Nanobody variants against an Algoriella N-acetyltransferase

The target is a protein N-acetyltransferase of the RimJ/RimL family, from Algoriella.

Target sequence: MHHLKFETERLIIEPMTKEDTDFIYQLVNTEGWLKNIGDRKVNTKEDATAYIKKIVNNSNYTYLVFKQKENQQPLGLVTLIKRDYLEDYDIGFAILPEFEKKGFAYEASKKLMEIIETENICTKVFAITLPENTPSILLIKKLGLTYVNEIHEDNETLSVYQKVF

Starting nanobody, numbered sequentially along the chain: QVKLEESGGGLVQAGGSLRLSCAASGRTISTFQSGWFRQTPGKERELVAAILQNIGITHYADSVKGRFTISRDNAKSTVYLQMNSLKPEDTAVYYCAAIDSTTFDEYWGPGTQVTVSS

Modelled complex:
């Protein structure tokens, strides 16, 4: 079996697969996800499997699950998405509430930023978030992204950040 | 429904280079995880390098980091392994593999021999 994986001090980061159904079902239904990312209408485990299949079969989406190295407990996602309204990929992150504020999301996102740079995946990376999502904005800024502008998508105003490598 | 076939193996002197190719036929592999594995007699097959076909993000075993480069050409449904600064311990049968992230179906090539002489 071959699996692409990356390691940090505390984390293993690997592509999302159908095996992540239970974790994804939990994650996309958290209050933070629903408020800040949006309802994906994942109401059953079967919906979660279908959601995963949609993502893994779309070449514009790359979802990576980060897990604790010690016990392989899934904690969250880091993502690269190529959107039709951005020049290049945006980086995203989400984490289960019980693992927030322990530096895990930053650790995983920082590793993904390093991979993007060292492998020349893109010359600019973006991040989008609700203007009121202060924790996300702080993490985005910590990763070295700077504010660009706001855009309107899906009846929402989103703040756009970027980093040029 | 995906068939993989390696080419480019052979005999090479230590310090030399080889380029392996893996052609996929049947279905597209543009959303698969692909990689190269190798096996020496009496040992288990080990990962050499992996790539996400869609975006091109890679991973390498520590033993080959800095010497080997995995790449792909989705238009040709082909995965490559550029092997530089070859050492006798790189001698093995090299296998191309691809996995469908949705079904977990694994597809393997028949393998190609790489022999590095001292």
């Amino acid at each position: 079996m071959h699996h692409l994986k990356f390691e940090t001090e505390r984390l293993i980061i690997e592509p999302m697969t159908k095996e992540d159904t239970d974790f994804i079902y939990q994650l996309v239904n958290t209050e933070g996800w629903l408020k800040n990312i949006g309802d994906r209408k994942v109401n059953t485990k079967e919906d979660a499997t279908a959601y995963i299949k949609k993502i893994v079969n779309n070449s514009n989406y790359t979802y990576l699950v980060f897990k604790q190295k010690e016990n392989q407990q899934p904690l969250g996602l880091v993502t690269l998405i190529k959107r039709d309204y951005l020049e290049d990929y945006d980086i995203g992150f989400a984490i289960l509430p019980e693992f927030e504020k322990k530096g895990f999301a930053y650790e995983a996102s920082k590793k993904l930023m390093e991979i993007i740079e060292t492998e020349n995946i893109c010359t600019k990376v973006f991040a989008i978030t609700l203007p009121e999502n202060t924790p996300s904005i702080l993490l985005i800024k910590k990763l070295g992204l700077t504010y660009v502008n706001e855009i309107h998508e899906d009846n929402e105003t989103l703040s756009v950040y970027q980093k040029v490598f | 429904q995906v068939k993989l076939e390696e080419s480019g193996g052979g005999l090479v002197q230590a310090g030399g280079s080889l380029r392996l190719s893996c052609a996929a036929s049947g279905r597209t592999i543009s959303t698969f995880q692909s990689g190269w594995f190798r096996q020496t007699p009496g040992k288990e097959r080990e990962l050499v390098a992996a790539i996400l076909q869609n975006i091109g993000i890679t991973h390498y075993a520590d033993s080959v980091k800095g010497r080997f480069t995995i790449s792909r050409d989705n238009a040709k449904s082909t995965v490559y392994l550029q092997m530089n600064s070859l050492k006798p311990e790189d001698t093995a049968v090299y296998y191309c593999a691809a996995i469908d992230s949705t079904t977990f179906d694994e597809y393997w090539g028949p393998g190609t021999q790489v022999t590095v002489s001292s």

All structures here are generated by a model, and the effects on binding are predicted from those interfaces, not measured.

1. The starting nanobody, as the first reference, receives A50W, F104L and E106I. A50 in CDR2 touches target L4; in CDR3, F104 lies against target T17, K18 and E19, and E106 against target M1. Computed binding goes down sharply. The new side chains keep those partners, but binder Q33 loses its hydrogen bond to the target L4 backbone, and binder N54 its bond to target T62. The bulky tryptophan may push the surfaces out of register.

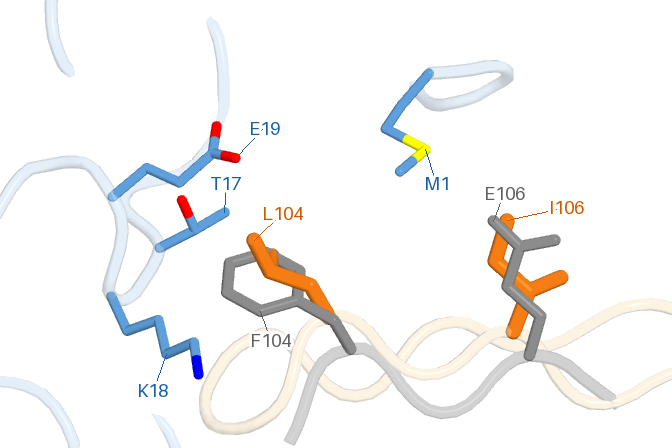
F104L and E106I near target M1, T17, K18 and E19, with old side chains gray, new ones orange and target residues blue. In every panel, a dashed line is a polar contact in that particular model; the discussion ignores those that don't recur across predictions.

2. S34N, I57Y and F104D go into the starting design. S34 in CDR1 has no stable contact, I57 in CDR2 sits among target F6, I115 and I121, and F104 covers target T17 to E19. The set is predicted to weaken binding greatly, and no reliable pose emerges. Tyrosine may crowd the hydrophobic site, while aspartate offers little nonpolar surface in place of a ring.

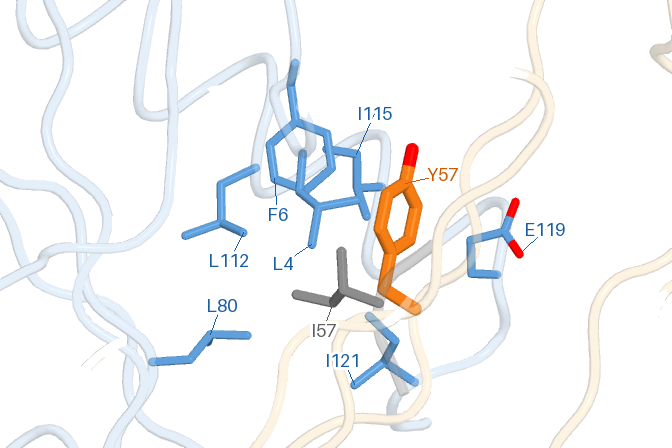
I57Y among target F6, I115, E119 and I121.

3. This variant carries I55Q, H59Y and T102Q. In CDR2, I55 contacts target T62, L80, Y89 and I121, while H59 touches target L4 and hydrogen-bonds to the K5 backbone. T102 in CDR3 meets target K53 and bonds to N57. Predicted binding falls steeply. The nanobody cannot be placed with confidence, though burying a polar amide in the largely nonpolar site of I55 is a plausible cost.

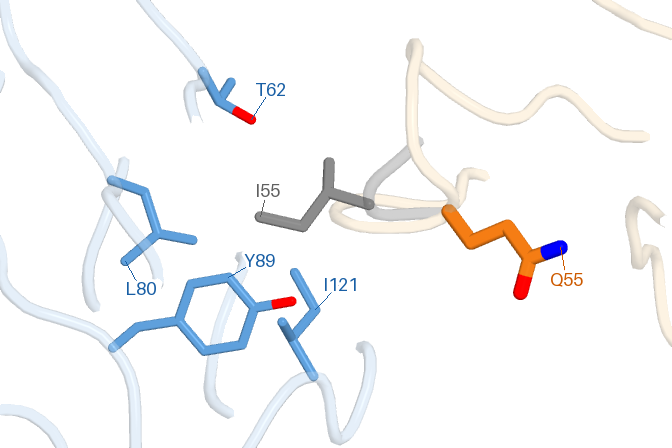
I55Q beside target T62, L80, Y89 and I121.

4. Next come T31N, S34N and S101A. T31 in CDR1 rests on target N57 and S59, S34 has no stable partner, and S101 in CDR3 grazes target T17, K18 and V56. Computed binding goes up, and this variant becomes the reference. N31 lets go of the target and N34 just reaches target H3, but the A101 backbone bonds to target N57, and binder F32 settles against target P15, T17 and V56. Better-seated loops may outweigh the contacts given up.

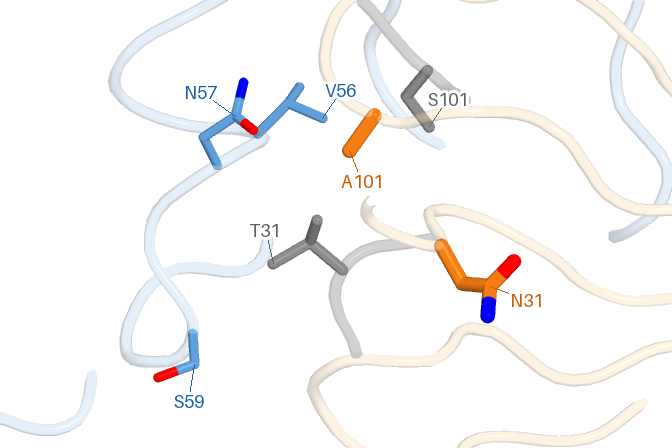
S101A and T31N with target V56, N57 and S59.

5. L52Y, I55Y and F104W each enlarge a side chain. L52 in CDR2 touches target P15, I55 occupies the site around target L80 and Y89, and F104 now meets target T17, K18 and V56. Together they are predicted to diminish binding severely. The pose is uncertain, possibly because these sites lack room for larger rings.

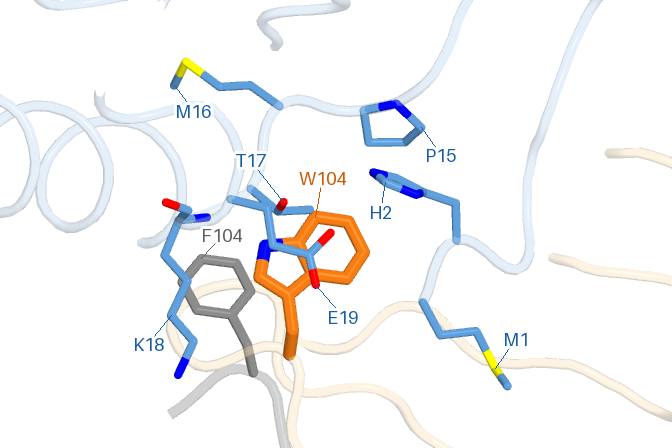
F104W overlaid on the reference pose, near target P15 through E19.

6. The mutations are N54V, A101E and T102S. N54 in CDR2 hydrogen-bonds to the backbone of target V56 and N58 and touches S59; T102 and the A101 backbone bond to target N57. Computed binding drops far below the reference, with no dependable pose. Valine cannot make side-chain hydrogen bonds, which may account for part of the loss.

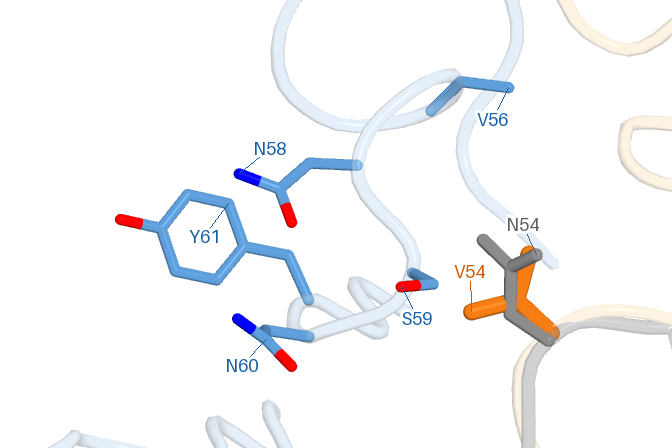
N54V overlaid on the reference pose, beside target V56, N58, S59 and Y61.

7. G56R, T103S and E106Y are combined. G56 in CDR2 skims target E119 and I121, the T103 backbone in CDR3 bonds to target K18, and E106 touches target M1 and bonds to H3. Binding is predicted to weaken greatly, and the model finds no convincing arrangement. Although arginine could pair with target E119, the turn may need glycine's small size and flexibility.

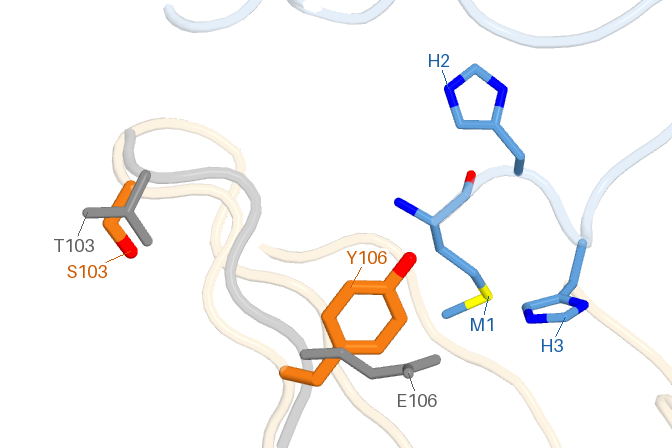
E106Y and T103S, shown with target M1, H2 and H3.

8. CDR1 takes S30D, Q33N and G35E. S30 brushes target N57 and G35 brushes target H3, while Q33 rests on H3 and hydrogen-bonds to the target backbone at H3 and L4. Computed binding goes down heavily. Without a trustworthy pose the cause is speculative: asparagine may be too short to reach that backbone, and glutamate too large to replace glycine.

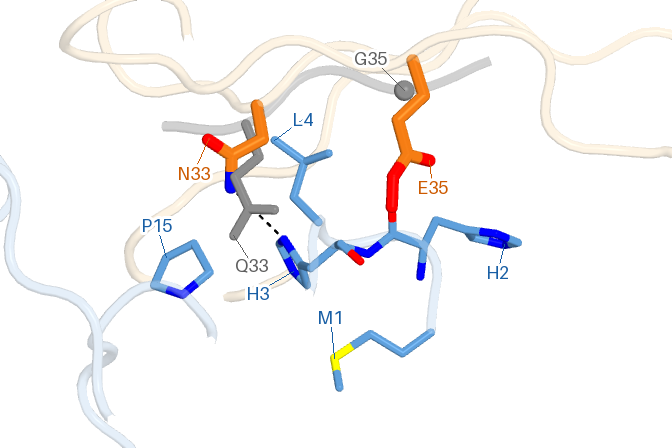
Q33N and G35E near target M1 through L4 and P15.

9. This variant introduces S30G, F32H and A97P. F32 lies on target P15, T17 and V56; S30 lightly touches target N57, and A97 in CDR3 target H3. The prediction is much weaker binding. H32 retains only target V56, G30 has no stable contact, and P97 stays marginal. Binder I55 also loses target L80 and I121, and T102 its hydrogen bond. A smaller, more polar ring may anchor CDR1 poorly, and proline may distort CDR3.

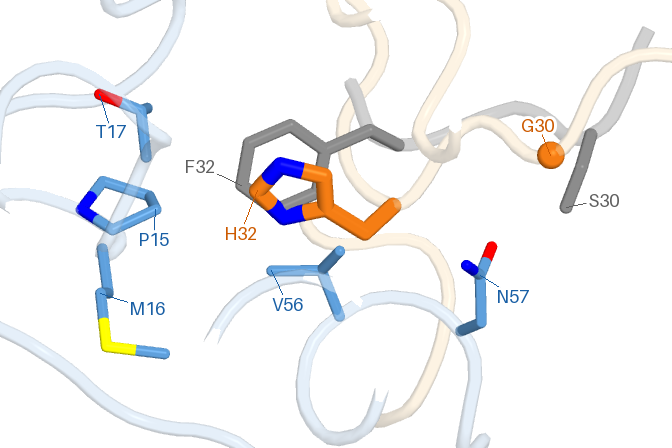
F32H and S30G with target P15, T17, V56 and N57.

10. I55V, I99T and E106D each shorten a side chain. I55 contacts target T62, L80, Y89 and I121, while I99 in CDR3 and E106 both meet target M1 and H3. Computed binding is essentially unchanged, so the reference stays. V55 keeps only target T62 and Y89, T99 disengages, and D106 touches target M1 and bonds to its backbone. That bond may offset the lost packing, or the packing may matter little.

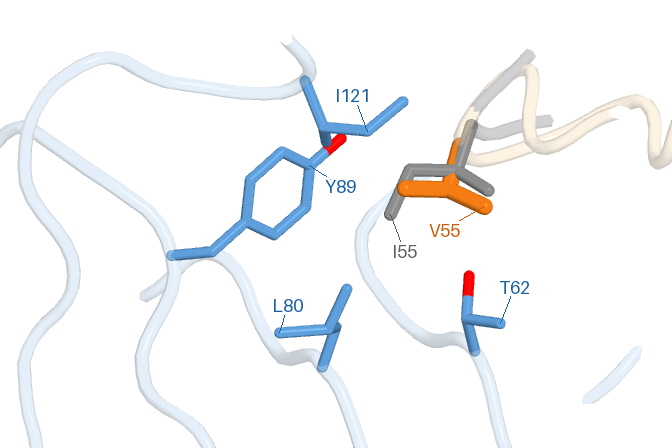
I55V among target T62, L80, Y89 and I121.

11. F32Y comes with N34A and I99T. F32 contacts target P15, T17 and V56, N34 grazes target H3, and I99 rests on target M1 and H3. The combination is predicted to strengthen binding and becomes the reference. Y32 lies against target P15, M16 and V56 and hydrogen-bonds to the M16 backbone, while A34 and T99 make only faint contact. Binder S30 and N54 gain hydrogen bonds too. Tyrosine probably helps by adding a polar anchor while keeping the ring, though it is not tested alone.

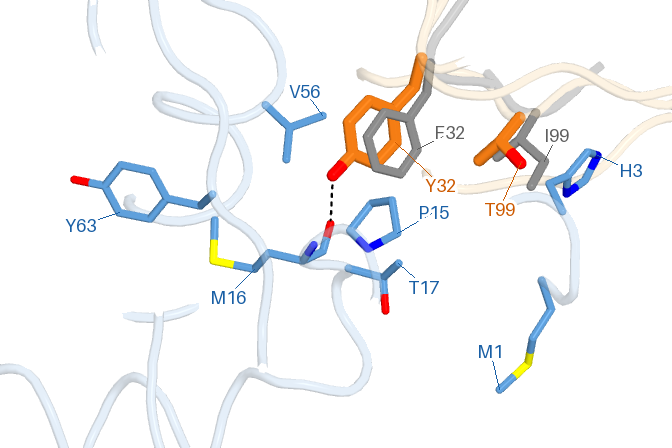
F32Y and I99T with target M1, H3, P15, M16 and V56.

12. S30P, L52A and I55Y follow. S30 now bonds to target N57, L52 touches target P15, and I55 meets target L80, Y89 and I121. Predicted binding declines sharply, and the complex has no well-defined pose. Proline removes a bonding hydroxyl, alanine may fall short of target P15, and tyrosine may overfill the I55 site.

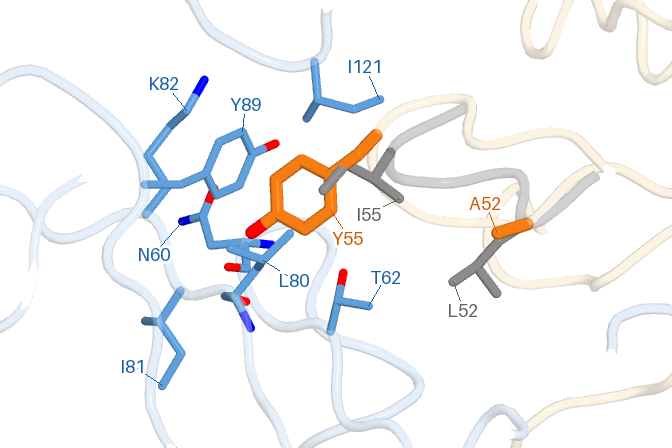
I55Y and L52A overlaid on the reference pose, with target T62, L80, Y89 and I121.

13. CDR3 receives T99W, T102H and F104V. T99 skims target M1 and H3, T102 bonds to target N57, and F104 spans target T17, K18, I52, K53 and V56. These mutations are predicted to diminish binding greatly. W99 gains packing against target H3, but V104 keeps only target K18, and neither H102 nor S30 bonds to target N57. The lost coverage and hydrogen bonds likely outweigh the gain.

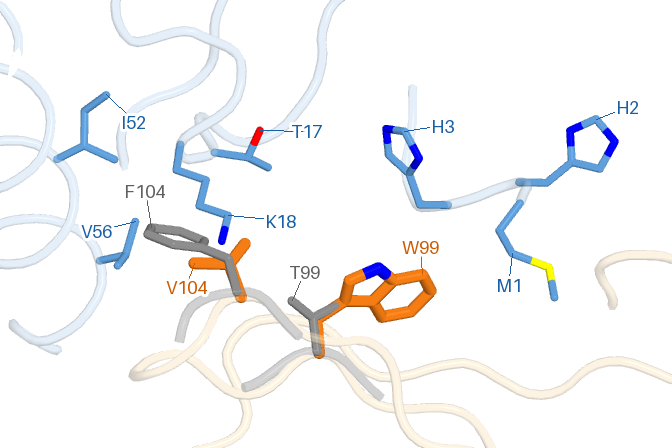
F104V and T99W with target H3, T17, K18, I52 and V56.

14. CDR2 receives I51Y, L52S and I55F. I51 just reaches target L4, L52 rests on target P15, and I55 contacts target L80, Y89 and I121. Computed binding goes down by a wide margin, leaving the placement unresolved. As in variants 5 and 12, a ring at binder position 55 accompanies replacement of L52, so their effects cannot be separated.

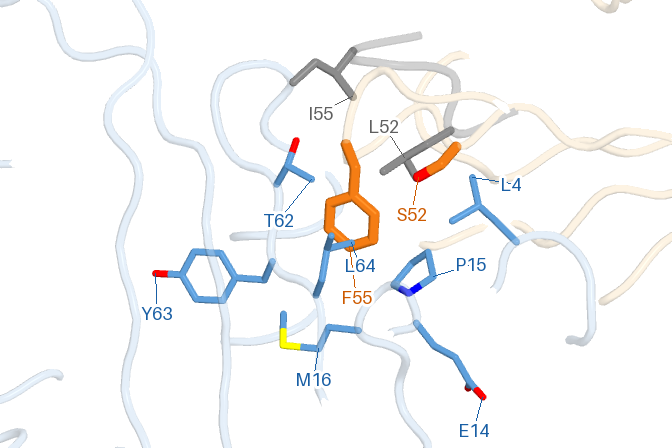
I55F and L52S overlaid on the reference pose, near target L4, P15, T62 and L64.

15. The variant combines N31I, D100E and T102D. Neither N31 nor D100 in CDR3 has a stable contact, and T102 hydrogen-bonds to target N57. The set is predicted to boost binding and is carried forward as the reference. D102 keeps the bond, while I31 and E100 stay unengaged. Binder I55 regains target T62, but S30 and N54 lose hydrogen bonds. A carboxylate may suit the target N57 amide better, though the contacts do not clearly explain the gain.

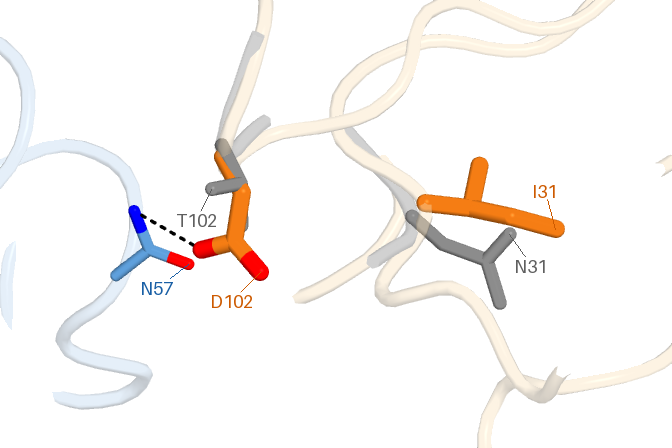
T102D and N31I with target N57.

16. Y32I, G35N and A97H are made together. Y32 contacts target P15, M16 and V56 and bonds to the M16 backbone; G35 and A97 graze target H3. Modelled binding weakens greatly. I32 scarcely reaches target P15, H97 brushes target H2, and binder Q33 loses its bond to target H3. A new bond from N35 to the target H2 backbone apparently cannot make up for these losses.

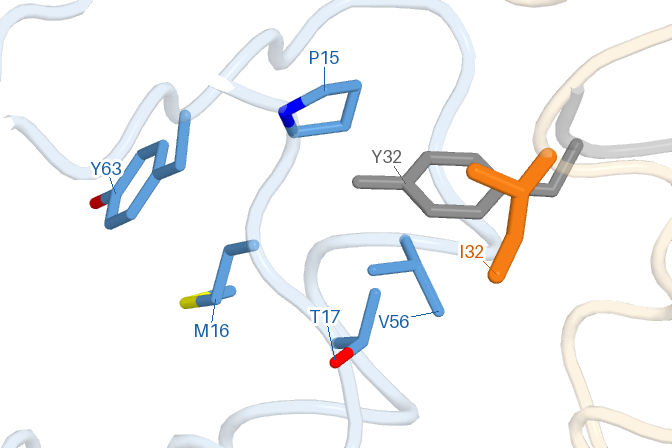
Y32I beside target P15, M16, T17, V56 and Y63.

17. Here the mutations are Q33D, G56R and F104H. Q33 bonds to the backbone of target H3 and L4 and touches P15, G56 skims target E119 and I121, and F104 covers target T17, K18, I52 and V56. Computed binding falls a long way, and no credible pose results. Aspartate is shorter than glutamine and cannot donate its hydrogen bonds, one possible cause alongside the lost glycine and the more polar ring.

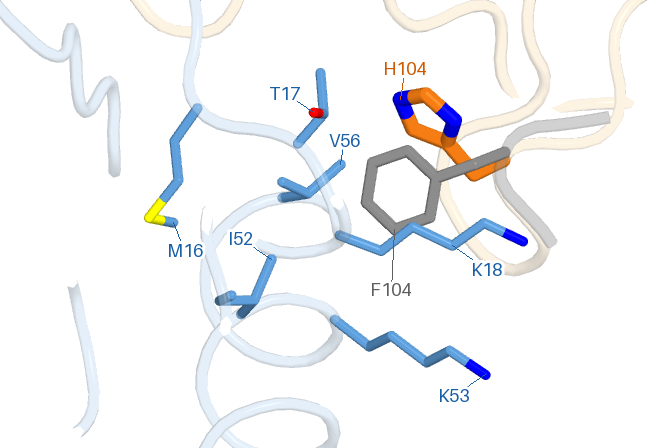
F104H overlaid on the reference pose, near target T17, K18, I52 and V56.

18. Y32F joins H59Y and F104Q. Y32 is anchored at target P15, M16 and V56, H59 bonds to the target K5 backbone and touches F6, and F104 spans target T17, K18, I52 and V56. The variant is predicted to weaken binding severely. F32 loses target M16, Y59 only brushes target L4, and Q104 keeps just target T17 and K18. Missing backbone bonds and reduced nonpolar contact probably both contribute.

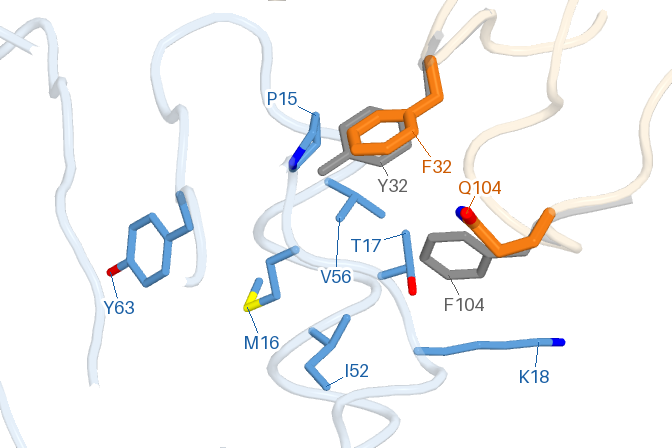
Y32F and F104Q with target P15, M16, T17, K18, I52 and V56.

The best design overall is variant 15, whose predicted binding is far stronger than that of the start. Its net mutations are T31I, F32Y, S34A, I99T, D100E, S101A and T102D.

Final nanobody: QVKLEESGGGLVQAGGSLRLSCAASGRTISIYQAGWFRQTPGKERELVAAILQNIGITHYADSVKGRFTISRDNAKSTVYLQMNSLKPEDTAVYYCAATEADTFDEYWGPGTQVTVSS

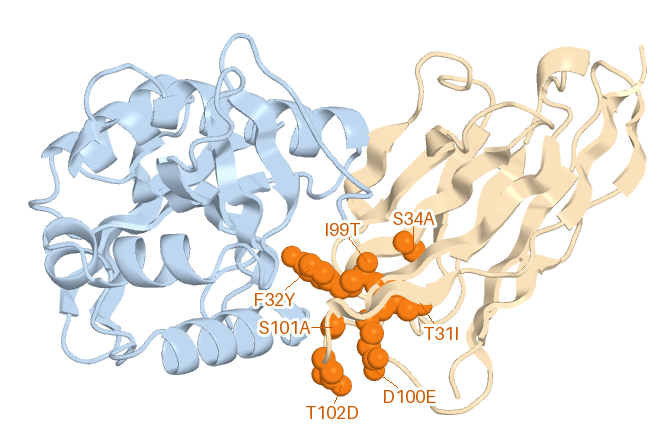
The final complex, with the target pale blue, the binder pale orange and side chains that differ from the start as orange spheres.

The predictions favor a binder that combines fitted nonpolar contacts with hydrogen bonds to the target's backbone. Because mutations always come in groups, the preference at each position is an inference. In CDR1, the favored residues are tyrosine at 32, covering target P15 and V56 while bonding to M16, and glutamine at 33, long enough to reach the backbone of target H3 and L4. In CDR2, they are a small A50 against target H3 and L4, and aliphatic side chains for the nonpolar patches: L52 on target P15, I55 by target L80 and Y89, and I57 by target F6, I115 and I121. Binder T58 and H59 add hydrogen bonds to target E119 and the K5 backbone. In CDR3, the predictions favor a compact partner for target N57 at 102, such as aspartate, and phenylalanine at 104 to bridge target T17 and K18 with I52 and V56. Binder E106 and framework F37 cover the target's N-terminus.

Modest shortening at binder positions 55, 99 and 106 appears tolerated. The predictions disfavor variants with rings at 52, 55 or 57, a polar residue at 55, bulky replacements for G35, A50 or G56, a shorter side chain at 33, or any of the tested substitutes for Y32, H59 and F104.